Substitutions in a nanobody modelled against a DUF4268 protein

The target was a DUF4268 domain-containing protein from an unclassified Chloroflexota bacterium, and the sequence used may be one domain of it. The site lay mainly on strands and their adjoining loops, with a helix also contributing.

Target sequence: MRADFHGVFRAIPPLMRAELPVDLRTFNWSATSWMAKAWYGNRALHYEIWVRHAAKVVELGLHFEADALTNARLYGAFRSRAADVRRALGDDAQIEQWDKGWTRVWQAFPLREIDDAYATLIQTRFVDYVRVLEPILRDELPKDVDWQLAKAKPLRRAAKVTSSRGSRSG

Starting nanobody, 116 residues: QVQLVESGGGLVQPGGRLRLSCAASGFTYPIKFMQWYRQSPGTERELVAAISSPRGETDYGDSVKGRFTISRDNAKTTVYLEMNSLKPEDTATYYCSADTSAGDYWGRGTQVTVSS

Here is the predicted structure of the unmutated complex.
């Protein structure tokens, strides 16, 4: 049976916990059939995988989708560190302004049938982005940006298996 | 208060047509995507269609491409799904979803049943 992107995304949180430094192992996670997100102190400043079927690409990156001033300051900060980013992530990682004041550090992969090698490529690349970019993000974070890290929950009730899908209704 | 309210579901014959609506209100953060998902009992939710804001780019699931069309009104407060050439396998609960920087929001869903 061939893997789908549900399986690709589901394997990322365990990989992050196994491969990242201890201080990056507590994170927020949300995934759908075509998009996965991880974030630490601010959901607007998040790591994303976006499967774009029409464009036939998979996009992966750190997104700055906060207010325009925050996005611009982080864009400028990451651009000033472009040599370090390129050294750590290679030339495929690009720092850009994209839509309506949003900015990002990202790359694209051709959309392919999923085999083990392709799944591993996407998964390990996502972890690499977090490992390299999260320390830079925290170093460059403006003091006026809301930043509230998630804490590990104490076990006070029976452990509960959580769904991989985020869901809310207002 | 954020709300997403779907409407327009119902019972329809194979080959028929329906138009779903999703009225969005109370959002204080920009919406990155408005989306339609569907789910049959015992299955995972699957993407049906998405429309990006502000560029209006659209994307569709393979099983509905060419038959379904997603659109928004001029005020960008209502998203539609026009469903043509409906098949029994389109039977599902259809959910409206909004992807924002503050979180993902979901409506309660509207039932579409395609049967002879």
């Amino acid at each position: 049976m061939r893997a789908d992107f549900h399986g690709v995304f589901r394997a990322i949180p365990p990989l992050m916990r196994a491969e990242l430094p201890v201080d990056l192992r507590t994170f927020n996670w949300s995934a759908t059939s075509w998009m996965a997100k991880a974030w630490y102190g601010n959901r607007a400043l998040h790591y994303e995988i976006w499967v774009r079927h029409a464009a036939k690409v998979v996009e992966l990156g750190l997104h700055f989708e906060a207010d325009a001033l925050t996005n611009a300051r982080l864009y400028g900060a990451f651009r000033s560190r472009a040599a370090d980013v390129r050294r750590a992530l290679g030339d495929d990682a690009q720092i850009e302004q994209w839509d309506k004041g949003w900015t990002r550090v990202w790359q694209a992969f051709p959309l392919r049938e999923i085999d083990d090698a392709y799944a591993t490529l996407i998964q390990t690349r996502f972890v690499d982005y977090v490992r390299v970019l999260e320390p830079i993000l925290r170093d460059e974070l403006p003091k006026d940006v809301d930043w509230q890290l998630a804490k590990a929950k104490p076990l006070r009730r029976a452990a509960k298996v959580t769904s991989s899908r985020g869901s809310r209704s207002g | 208060q954020v709300q997403l309210v779907e409407s327009g579901g119902g019972l329809v014959q194979p080959g028929g047509r329906l138009r779903l609506s999703c009225a969005a209100s109370g959002f204080t953060y920009p919406i990155k995507f408005m989306q339609w998902y569907r789910q049959s009992p015992g299955t995972e939710r699957e993407l049906v269609a998405a429309i990006s804001s502000p560029r209006g780019e659209t994307d569709y699931g393979d099983s509905v491409k060419g038959r379904f069309t997603i659109s928004r009104d001029n005020a960008k407060t209502t998203v539609y799904l026009e469903m043509n050439s409906l098949k029994p396998e389109d039977t599902a609960t259809y959910y409206c979803s909004a992807d924002t920087s503050a979180g993902d929001y979901w409506g309660r869903g509207t039932q579409v049943t395609v049967s002879s």

Numbering ran sequentially along each chain, not by an antibody scheme. All structures were computed, and the effect of each substitution was inferred from those predictions rather than measured.

The target's site included aromatic residues (Trp34, Trp50, Trp102), basic ones (Arg10, Lys37, Arg43, Arg52, Lys100) and acidic ones (Glu48, Glu65). The nanobody met it with all three CDR loops and part of its framework. Each variant was built on, and compared with, the current lead, initially the starting design.

The first variant changed binder Asp104 to Lys. In CDR3, the aspartate had hydrogen-bonded to target Ser30 and formed a salt bridge with target Arg43. The predicted effect was much weaker binding. The complex could not be modelled reliably, so the new contacts were unknown, but a positive charge would be expected to repel the arginine.

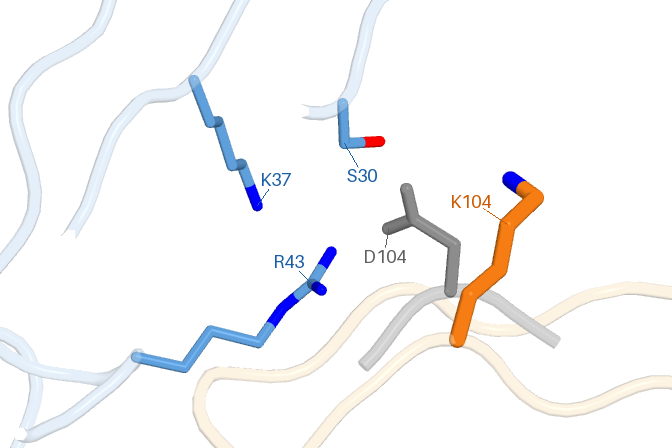
Asp104 to Lys, with the old side chain in gray, the new one in orange, and target Ser30, Lys37 and Arg43 in blue. These views use one predicted model apiece and draw its polar contacts as dashes; some don't hold up in repeat predictions, and the text doesn't count them.

Binder Ser101, a CDR3 residue resting against target Ala44, was changed to Asp. This was predicted to leave the nanobody binding far less tightly. No dependable arrangement of the chains emerged, and either the added bulk or the charge could have been responsible.

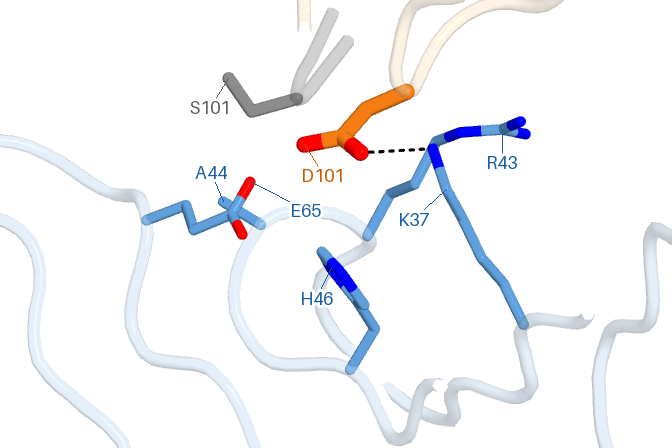
Ser101 to Asp, with target Lys37, Arg43, Ala44, His46 and Glu65.

Binder Asp104 to Leu put a hydrocarbon side chain in place of the partner of target Ser30 and Arg43. If this substitution were made, binding would be expected to be compromised. Leucine only grazed target Ser30, Thr32 and Arg43, and binder Tyr37 lost its packing against Thr32. A similar shape apparently could not stand in for the polar bonds.

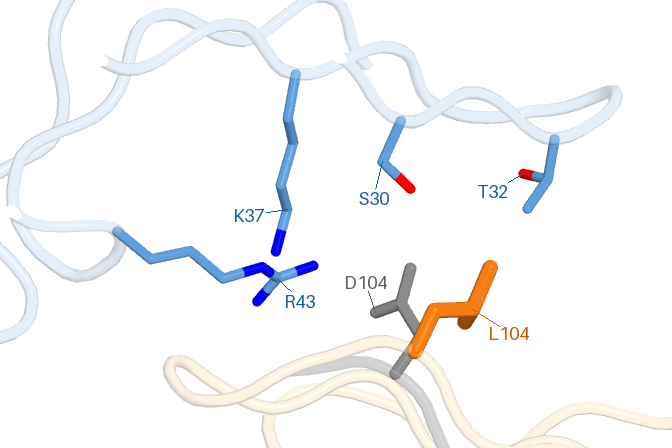
Asp104 to Leu, with target Ser30, Thr32, Lys37 and Arg43.

Binder Ser101 to Leu set a larger, nonpolar group at the contact with target Ala44. With leucine in place, the nanobody was predicted to bind more loosely. Its placement was uncertain, but since leucine is neutral, charge seemed unlikely to be the whole problem here.

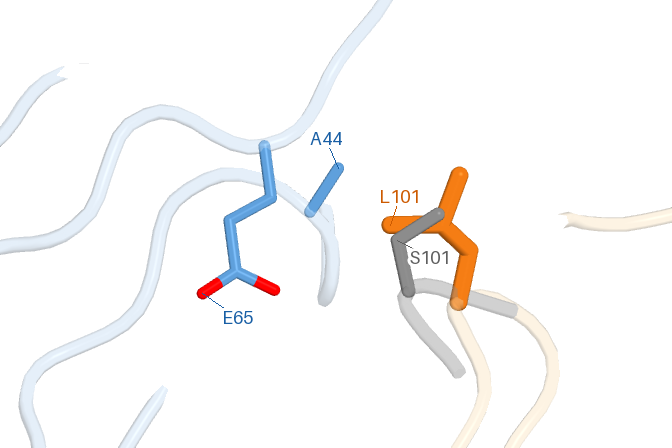
Ser101 to Leu, with target Ala44 and Glu65.

Binder Ser101 to Thr kept the hydroxyl and added a methyl group beside target Ala44. The expected effect was weaker binding. Again the model settled on no reliable complex. The position may have had little spare room, or the loop may have been ill-suited to a branch so near its backbone.

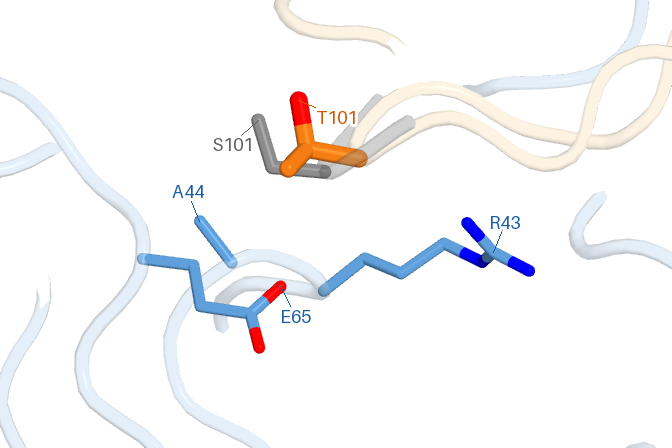
Ser101 to Thr, with target Arg43, Ala44 and Glu65.

In CDR2, binder Pro54 was changed to Arg. The proline had lain against target Asp99 and Lys100. This substitution was predicted to make the nanobody bind more tightly. Arginine hydrogen-bonded to the backbone of both residues and packed against target Trp102. Its long side chain carries hydrogen-bond donors that proline lacks, which plausibly explained the gain. The Arg54 variant became the current lead.

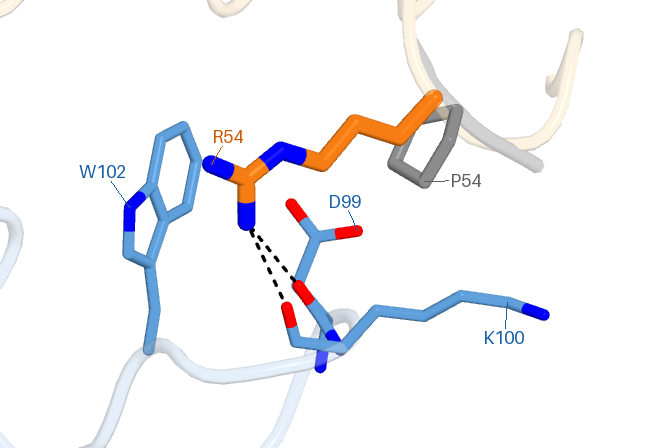
Pro54 to Arg, with target Asp99, Lys100 and Trp102.

The binder's own Asp99, which formed a salt bridge from CDR3 to target Lys37, was changed to Glu. With this change, binding was expected to be impaired. The bridge survived, but binder Lys32 now sat near the like charge of Lys37. Binder Arg54 lost its hydrogen bond to the backbone of target Asp99, and binder Glu44 and Asp59 lost packing against target His6 and Ala54, respectively. The longer acid seemed to keep its partner at a cost to the wider fit.

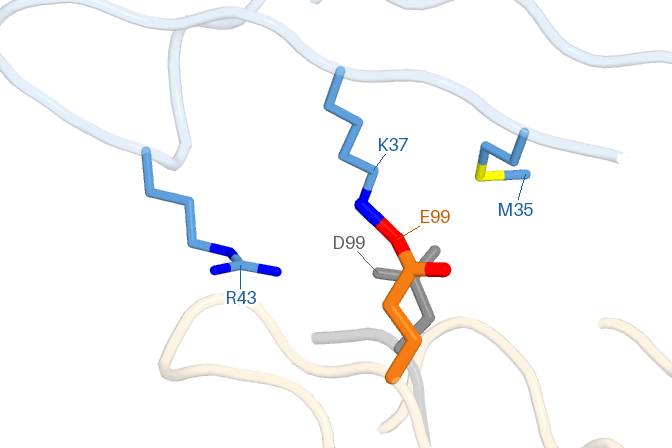
Binder Asp99 to Glu, with target Met35, Lys37 and Arg43.

Binder Tyr105 to Phe removed a hydroxyl from a CDR3 residue that had no persistent contact with the target. The resulting nanobody was predicted to bind about as before. Phenylalanine made no lasting contact either, so the hydroxyl appeared dispensable. The current lead kept its tyrosine.

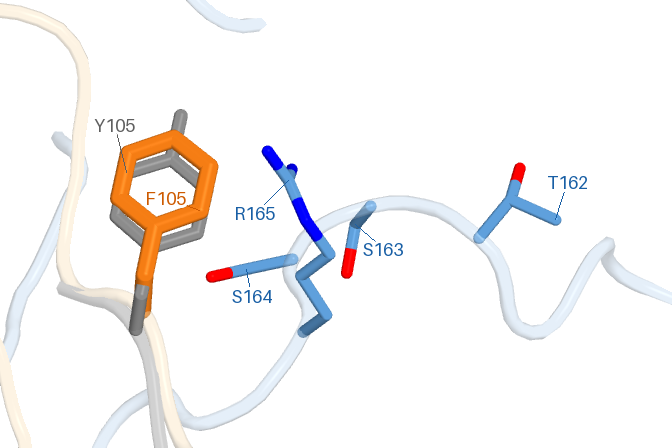
Tyr105 to Phe, with target Thr162, Ser163, Ser164 and Arg165.

Binder Asp104 to Ile replaced the acid bonded to target Ser30 and Arg43 with a branched hydrocarbon. The computed result was a large loss of binding, and no trustworthy complex was obtained. Like leucine, isoleucine could supply neither polar bond, although the contacts did not show why its penalty was larger.

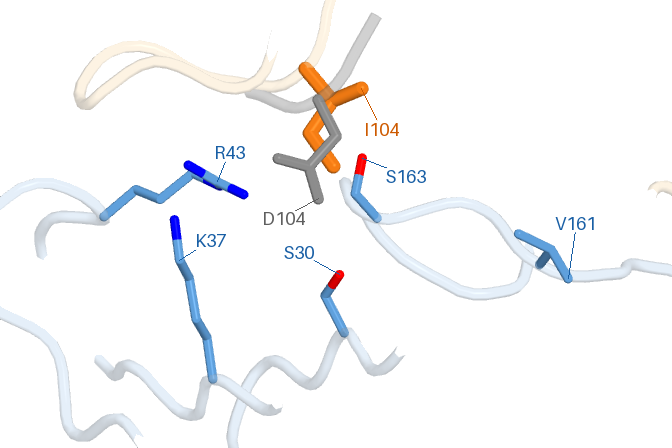
Asp104 to Ile, with target Ser30, Lys37, Arg43, Val161 and Ser163.

Binder Ala50, in CDR2 and packed against target Trp34, was changed to Ile. As modelled, this left the nanobody holding the target less tightly. Isoleucine still lay against the tryptophan and gained no other partner. Crowding was possible, but the contacts did not establish a cause.

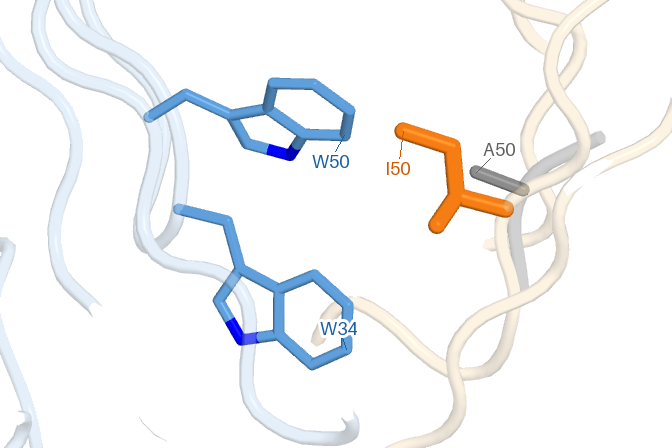
Ala50 to Ile, with target Trp34 and Trp50.

Binder Asp104 to Gln offered a neutral amide where the carboxylate had engaged target Ser30 and Arg43. If it were introduced, binding would be expected to suffer severely. Glutamine merely brushed target Thr32, Arg43 and Ser167. Polarity alone was apparently insufficient, and all four replacements pointed to a need for the negative charge.

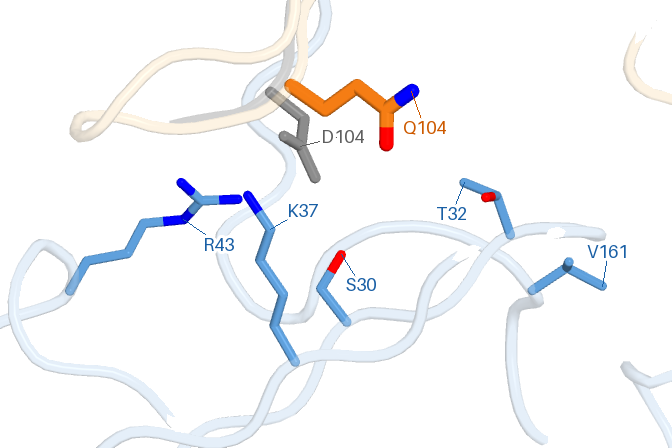
Asp104 to Gln, with target Ser30, Thr32, Lys37, Arg43 and Val161.

Binder Phe33 was changed to Asn. In the current lead, this CDR1 ring packed against target Trp34, Met35 and Trp50. Once asparagine was in place, the nanobody was predicted to bind far more loosely. Only faint contact with Met35 and Trp50 remained, suggesting that a small polar group could not cover this hydrophobic patch.

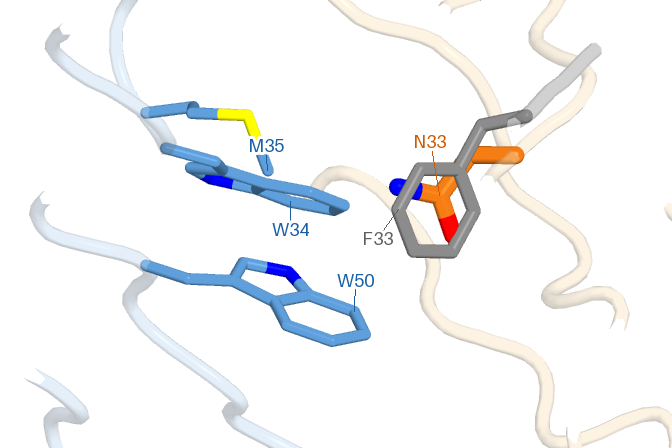
Phe33 to Asn, with target Trp34, Met35 and Trp50.

Binder Ser101 to Phe placed an aromatic ring at the contact with target Ala44. The expected effect was much weaker binding, and the two chains could not be placed with confidence. Every replacement tried here was larger than serine and every one fared worse, consistent with a cramped position.

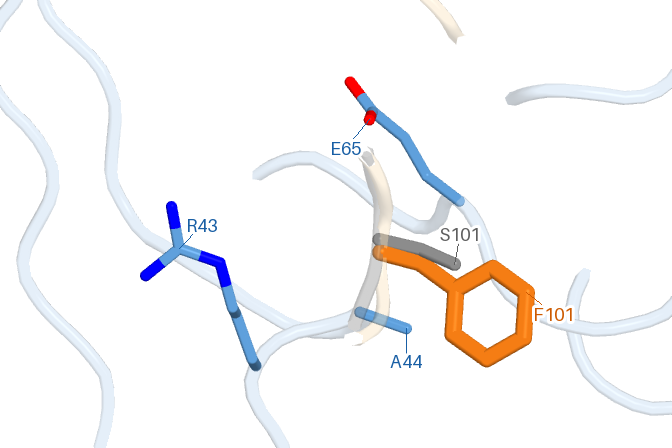
Ser101 to Phe, with target Arg43, Ala44 and Glu65.

Binder Gly103, a CDR3 residue that only skimmed target Arg43, was changed to Tyr. The nanobody was predicted to bind less tightly as a result. Tyrosine made no firmer contact, the binder shifted on the target, and binder Lys32 came close to the similarly charged target Lys37. The loop may have depended on glycine's small size or backbone freedom.

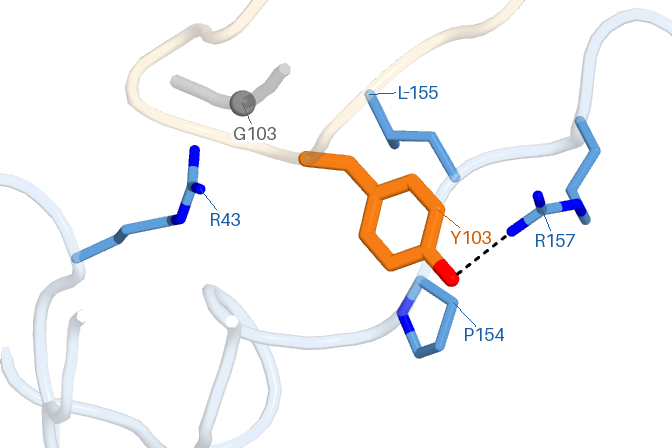
Gly103 to Tyr, with target Arg43, Pro154, Leu155 and Arg157.

Binder Glu57, which formed a salt bridge from CDR2 to target Arg52, was changed to Phe. Were this substitution made, binding would be expected to weaken. The ring scarcely reached Arg52. Aromatic rings can stack on arginine, but here a charge pair seemed to have been lost with little in return.

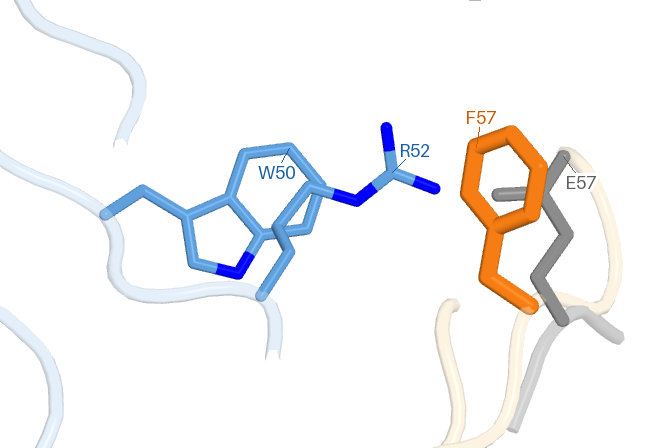
Glu57 to Phe, with target Trp50 and Arg52.

Binder Gly103 to Lys added a long, positive side chain where glycine had lightly touched target Arg43. With it, the nanobody was predicted to bind more loosely. Contact with Arg43 stayed marginal. Binder Ser101 gained hydrogen bonds to target Glu65, including its backbone, but binder Asp104 lost its bond to target Ser30. As with tyrosine, a bulky side chain here appeared to disturb contacts elsewhere.

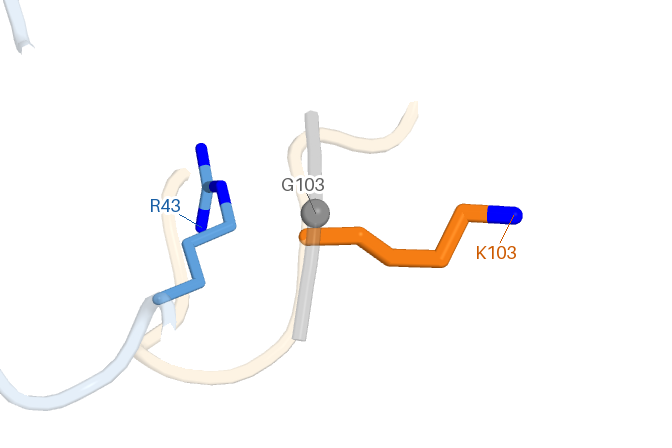
Gly103 to Lys, with target Arg43.

Binder Tyr105 to Glu put an acid at a position with no regular target partner. The predicted effect was weaker binding. Glutamate found no partner either, yet the nanobody moved and binder Asp59 lost its packing against target Ala54. Direct contacts did not explain this, but since phenylalanine was tolerated, the ring may have helped support CDR3.

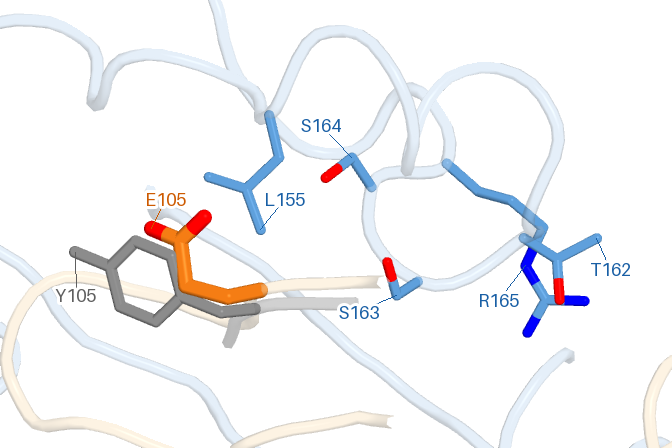
Tyr105 to Glu, with target Leu155, Thr162, Ser163, Ser164 and Arg165.

Binder Gln35, in CDR1, was changed to Ile. The glutamine had both hydrogen-bonded to and packed against target Trp34. The substitution was predicted to leave the nanobody binding more tightly. Isoleucine kept the packing, and binder Asp59 now hydrogen-bonded to Trp34. Binder Arg54 gained packing against target Lys100, and binder Asp104 added a salt bridge to target Lys37. A backbone hydrogen bond between binder Leu47 and target Ser33 was lost, as was Asp59's packing against target Ala54. A nonpolar neighbour plausibly suited the tryptophan, though the contacts gained elsewhere may also have mattered. This variant became the current lead.

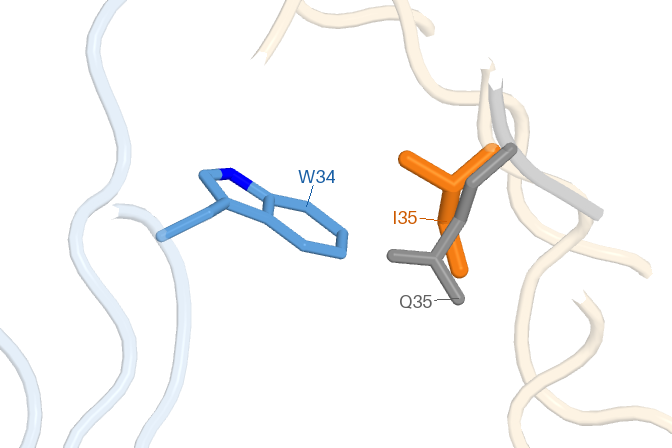
Gln35 to Ile, with target Trp34.

The best design overall therefore carried Pro54 to Arg and Gln35 to Ile. It was predicted to bind far better than the starting nanobody, and its interface was modelled with confidence.

Final sequence: QVQLVESGGGLVQPGGRLRLSCAASGFTYPIKFMIWYRQSPGTERELVAAISSRRGETDYGDSVKGRFTISRDNAKTTVYLEMNSLKPEDTATYYCSADTSAGDYWGRGTQVTVSS

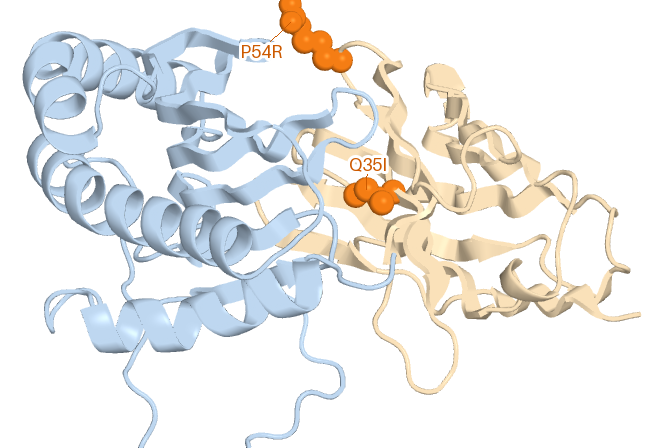
The final complex, with the target in pale blue, the binder in pale orange and the side chains that differ from the start as orange spheres.

The predictions favored a hydrophobic core around target Trp34. Binder Phe33 covered it along with Met35 and Trp50, while binder Ile35, Leu47 and Ala50 also packed against it. Binder position 33 suited a large ring, 35 a branched hydrocarbon and 50 a small side chain.

Around that core, the predictions favored acids facing the target's basic residues: binder Asp104 against Lys37 and Arg43, binder Asp99 rather than glutamate against Lys37, and binder Glu57 against Arg52. Arginine was preferred to proline at binder position 54, beside target Lys100. Other contacts were never varied, including the salt bridges from binder Lys32 to target Glu48 and Glu65 and from binder Glu44 to target Arg10, and the hydrogen bonds of binder Tyr37 and Asp59.

In CDR3, the predictions favored keeping Ser101 and Gly103 small and position 105 aromatic. They argued most strongly against removing the negative charge at binder position 104, enlarging Ser101, or trading Phe33 for a small polar residue.